# Point mutations in a minibinder against a DUF370 domain-containing protein

The target was a DUF370 domain-containing protein from Bacillota.

Target sequence: MFLHLGADTVIPLRNVIAIFDLKIAGSAITEKYIKKVKSMNKTIDISDNNAKSFIITDQNVYLSAISSQTLKKRAGHIAVGDEEYGG

Starting minibinder: SDEKLLNFMQKLFKEIRKKYPGLIISMPLDPAGLGSVEYLKEMAKELKEELLKNGISEKDAQAYYNKFIAFVAELQ

Predicted starting complex, target first:
């Protein structure tokens, strides 16, 4: 089972440890933090400079333009046999 | 530092994943708050709540919360 992170990037769902939803996307403070994180080893930026989420995996961190809410929905839709999301 | 926080969080969440395979932790992150002890304590509370929502026992969720709080105390 795989999770699609955007920009034609997919990772094994079992590798995903945590998904953080970045608040205040596009703010100067968030942009400064993103630049700092990108300078660290193991950061893969696939957000096209519009990061909305951090995804921590076993090996690295991804920056994605897809919100954590959408990524969780994709993960639940793929990984869980129950198709209901709360409705 | 921000690097210390990221390393701690990766380590802690890997520990949780080892005990609860398949668990995906999801929580908000406000970069503007990362310099604040008060905000980091709120992150610890949000972690505990996320674990409880996923069926982890109060005892285990509290233990992970306590580890996060201990880390925050070391930053001071």

All structures and changes in binding were computed rather than measured in the laboratory.

## L29E

With L29E, predicted binding fell sharply, and the starting design remained the baseline. The binder's L29, in a strand, had rested against target F20, L22 and F54, with backbone hydrogen bonds to D21 and K23. The mutant could not be placed reliably on the target, probably because this hydrophobic patch poorly accommodates a charge.

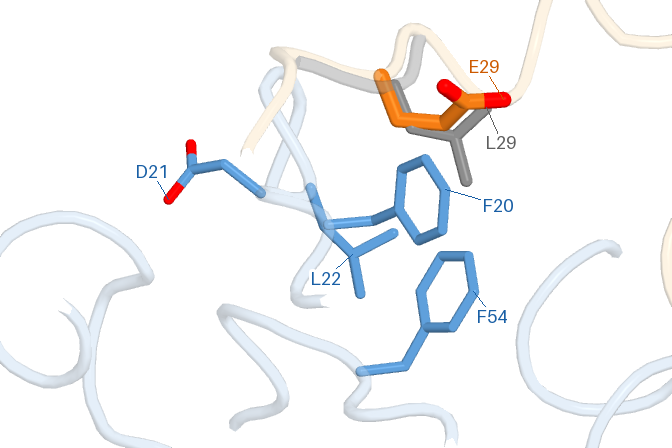
L29E near target F20, D21, L22 and F54, with the old side chain gray, the new one orange and target residues blue. In every panel, a dashed line is a polar contact in that particular model; the discussion ignores those that don't recur across predictions.

## P28D

The P28D mutant was expected to bind about as well as the baseline and was not adopted. In the binder's strand, proline had touched target K23. Aspartate added a salt bridge to that lysine but lay near the like-charged target D21, so attraction and repulsion may have cancelled.

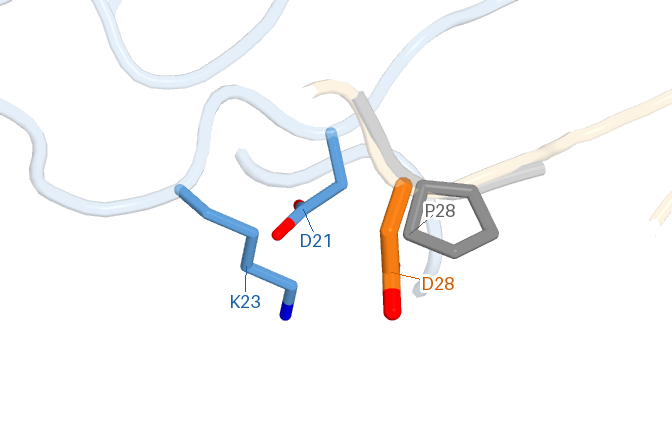
P28D near target D21 and K23.

## F13S

Relative to the baseline, F13S was predicted to bind worse and was discarded. From the binder's first helix, F13 had covered target I17, A18, F20 and I56. Serine only grazed I17 and A18, and was presumably too small and polar for this surface.

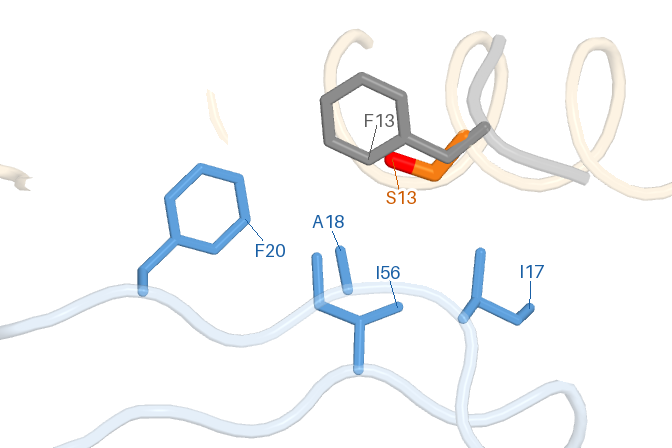
F13S near target I17, A18, F20 and I56.

## I24E

Carrying I24E, the modelled binder engaged the target less readily, so the baseline stood. The binder's I24, in a loop just before the strand, had nestled against target L13, V16 and I19. Glutamate merely brushed L13 and A75, suggesting that the site favored a hydrophobic side chain.

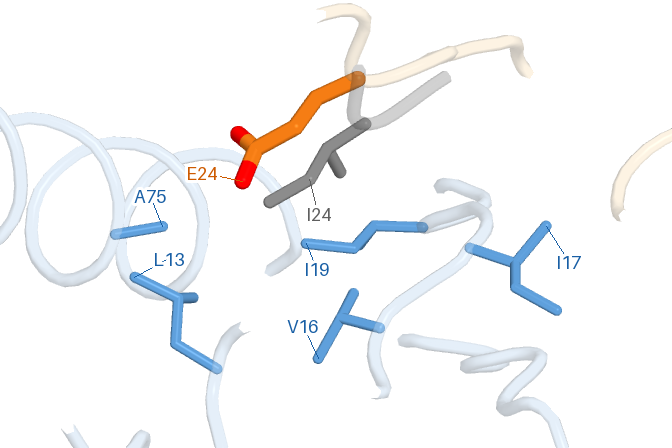
I24E near target L13, V16, I19 and A75.

## L34K

When L34K was introduced, predicted affinity fell, and leucine was kept. This binder loop residue had leaned on target Y33, which lysine scarcely reached. A flexible, charged side chain was probably a poorer partner for the aromatic ring.

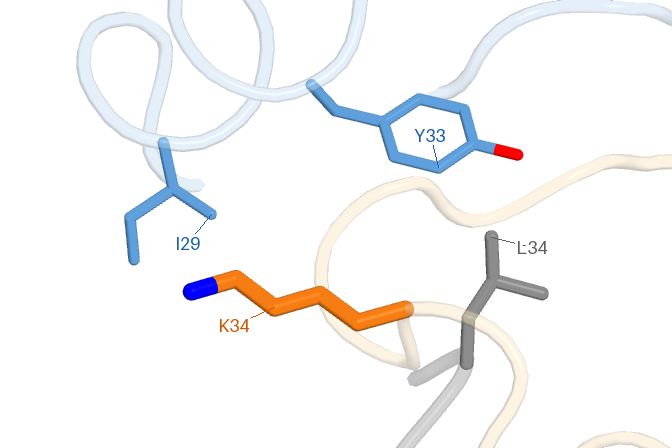
L34K near target I29 and Y33.

## F13R

For F13R, computed binding went down, leaving the baseline unchanged. Of the phenylalanine's target partners, arginine retained only I17, and binder I25 lost its backbone hydrogen bond to that residue. Size apparently could not substitute for a nonpolar ring.

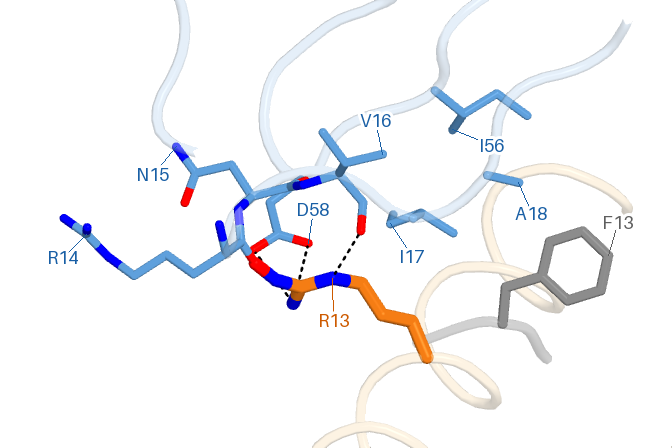
F13R near target I17, A18, I56 and D58.

## E3D

The E3D mutant was expected to bind more tightly and became the baseline. Near the binder's N-terminus, glutamate had lain against target M40. The shorter aspartate hardly touched it, while binder L6 gained contact with target I56. Shortening the side chain may have let the adjoining helix settle against the target.

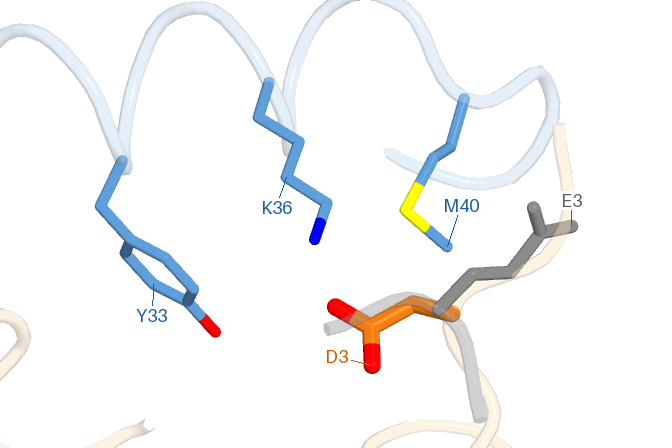
E3D near target Y33, K36 and M40.

## P28N

Against this baseline, P28N was predicted to bind better and was carried forward alongside E3D. Proline here had only skimmed target F20, D21 and K23, and asparagine skimmed F20 and D21, so the contacts did not explain the gain. Asparagine may have suited the strand better than proline while avoiding aspartate's repulsion from D21.

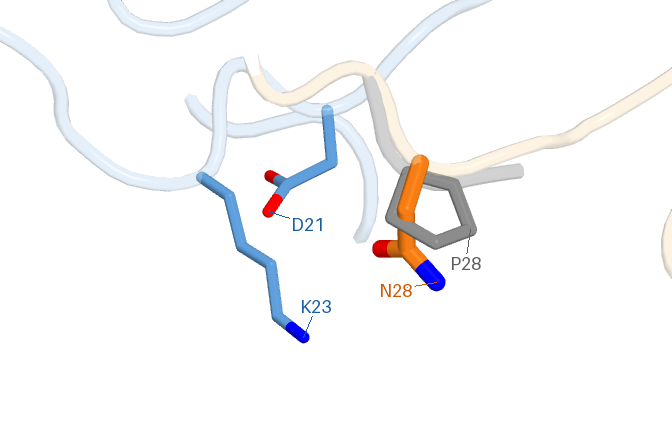
P28N near target D21 and K23.

## F13Y

With F13Y, the binder was predicted to associate less readily, and the mutation was dropped. Tyrosine met target I17, A18 and F20, as phenylalanine had. The contacts showed no cause, although placing a hydroxyl against a nonpolar surface may have been costly.

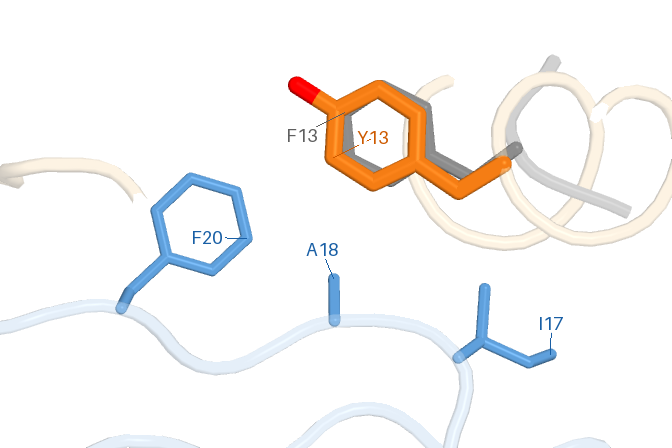
F13Y near target I17, A18 and F20.

## R17Q

Introducing R17Q lowered predicted affinity, so arginine stayed. From the binder's first helix, R17 had formed a salt bridge with target D58 and hydrogen bonds to the backbone of R14 and V16. Glutamine preserved the V16 bond and contact with target I17 but lost the rest, probably for lack of charge and reach.

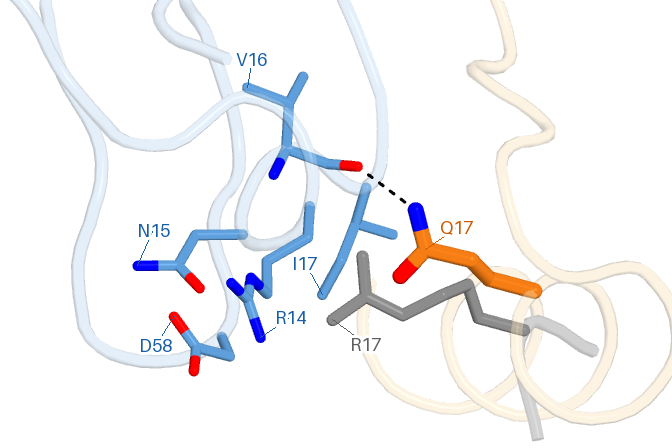
R17Q near target R14, V16, I17 and D58.

## L34Y

For L34Y, modelled binding declined, and the baseline was retained. Tyrosine maintained leucine's contact with target Y33 and added a hydrogen bond to it, so the contacts did not account for the decline. Together with L34K, the result suggested a preference for a compact, nonpolar side chain.

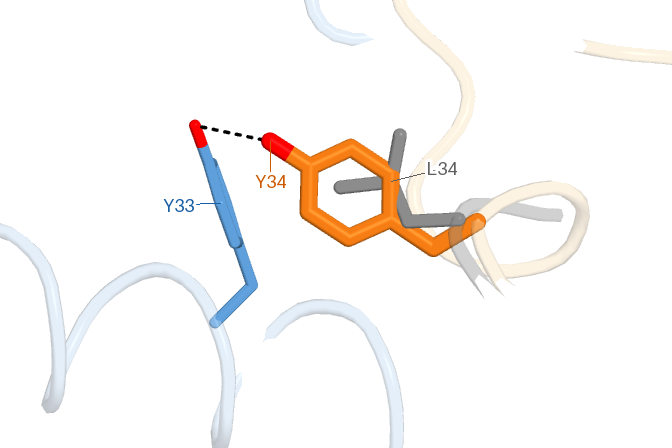
L34Y near target Y33.

## Q10L

The Q10L mutant was expected to bind less tightly and was set aside. In the binder's first helix, Q10 had touched target I56 and hydrogen-bonded to the backbone of T57. Leucine kept only the I56 contact, while binder L6 parted from I56 and binder K14 from target D58. The amide may therefore have helped position the helix.

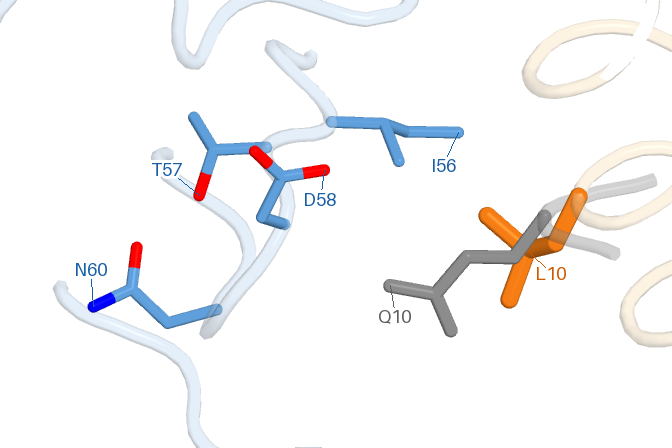
Q10L near target I56, T57 and D58.

## D3E

Compared with the baseline, the reversion D3E was predicted to bind far worse, and aspartate was kept. In this background, binder D3 had hydrogen-bonded to target Y33 and contacted M40, whereas glutamate met only M40. Binder L6 lost target I56, and binder Q10 and K14 lost their hydrogen bonds to the backbone of target T57 and D58, respectively. The extra methylene appeared to disturb the helix's seating.

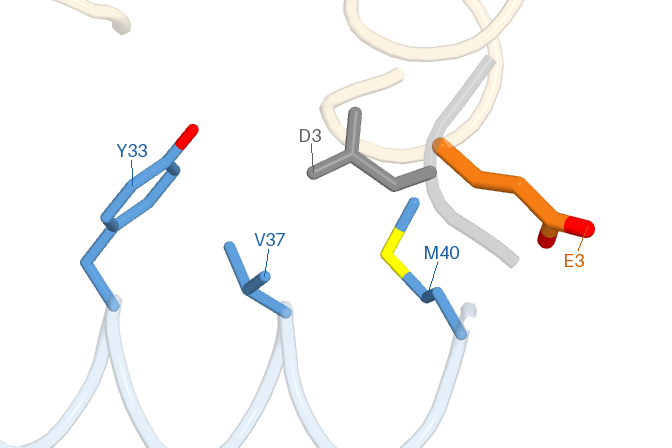
D3E near target Y33, V37 and M40.

## D3N

Bearing D3N, the modelled binder associated less readily, and the baseline again stood. Asparagine touched target M40 but lacked aspartate's hydrogen bond to Y33. Since glutamate had also fared poorly, the position seemed to need both a short side chain and a carboxylate.

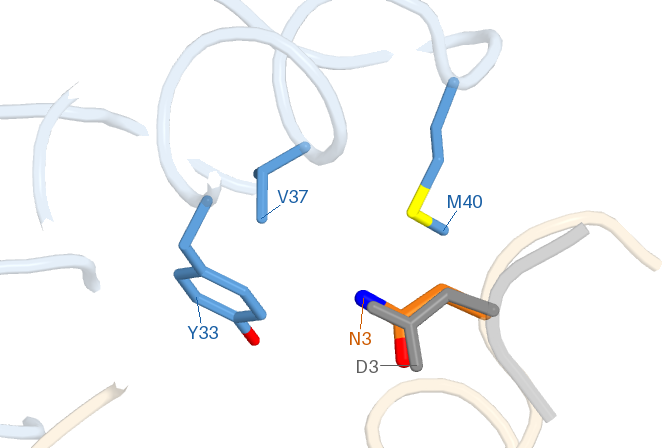
D3N near target Y33, V37 and M40.

## F13M

When F13M was introduced, computed affinity dropped, and phenylalanine was retained. Methionine kept contact with target A18 but lost I17 and F20. Binder D2 gained a salt bridge to target K36, but binder L6 and I25 lost contacts. Hydrophobicity alone seemed insufficient without the broad, flat ring.

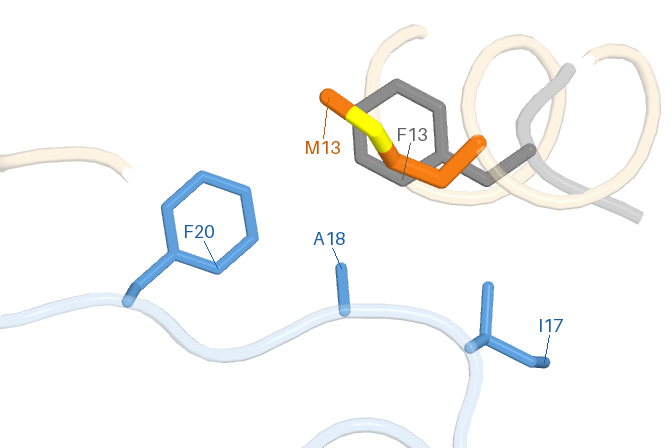
F13M near target I17, A18 and F20.

## S1M

With S1M, predicted binding weakened, and the mutation was not kept. The binder's N-terminal serine had lightly brushed target M40, and methionine found no stable partner. So small a change in contacts offered little explanation.

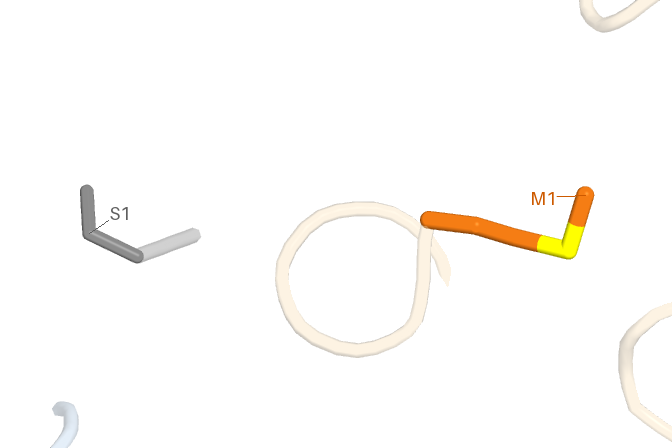
S1M, with the old binder laid onto the new pose and no target residue close enough to draw.

## S26Y

The S26Y mutant was expected to bind more tightly and became the baseline. In the binder's strand, serine had contacted target K72. Tyrosine kept that contact and also reached target I19, although binder K14 lost touch with target I17. The ring probably buried more nonpolar surface against the isoleucine and the lysine's aliphatic stem.

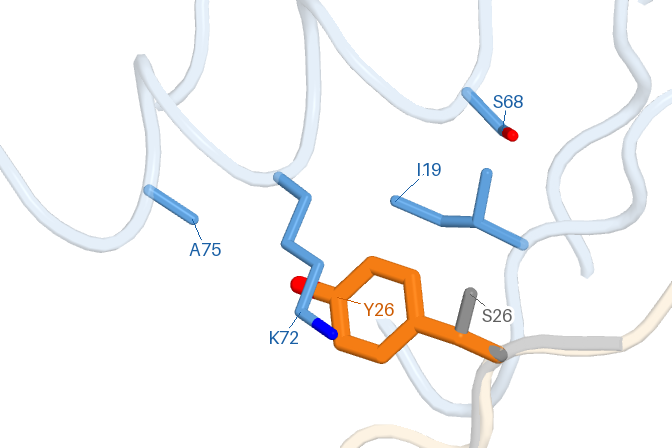
S26Y near target I19, S68, K72 and A75.

## The E3D/S26Y/P28N design

The best design overall carried E3D/S26Y/P28N. It was predicted to bind far better than the starting design, and its interface was modelled with confidence.

Final sequence: SDDKLLNFMQKLFKEIRKKYPGLIIYMNLDPAGLGSVEYLKEMAKELKEELLKNGISEKDAQAYYNKFIAFVAELQ

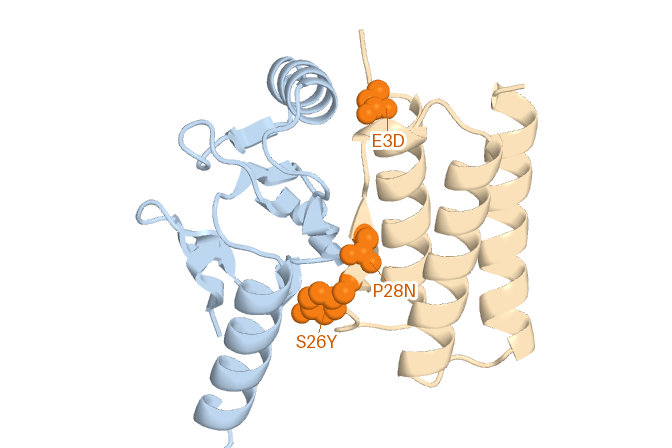
The final complex, with the target pale blue, the binder pale orange and the side chains changed by E3D/S26Y/P28N as orange spheres.

The predictions favored a binder that paired a strand with the target's own and covered the nonpolar surface on either side. Binder I25, M27 and L29 hydrogen-bonded through their backbones to the target segment from I17 to K23. Hydrophobic side chains were preferred at binder I24, against target L13, V16 and I19, and at L29, against F20, L22, Y33 and F54. Phenylalanine outperformed every substitute tried at binder position 13, over target I17, A18, F20 and I56. Leucine suited binder position 34, beside target Y33, and tyrosine suited position 26, against I19 and K72.

Around this core, the predictions favored specific polar residues in the binder: aspartate at position 3 for target Y33, glutamine at 10 for the T57 backbone, and arginine at 17 for the R14 and V16 backbone. At binder position 28 they favored neutral asparagine, which hydrogen-bonded to target K23 in the final model. They disfavored charges at the hydrophobic positions, a longer or neutral side chain at position 3, and methionine at the N-terminus. An added salt bridge or hydrogen bond did not by itself ensure better predicted binding.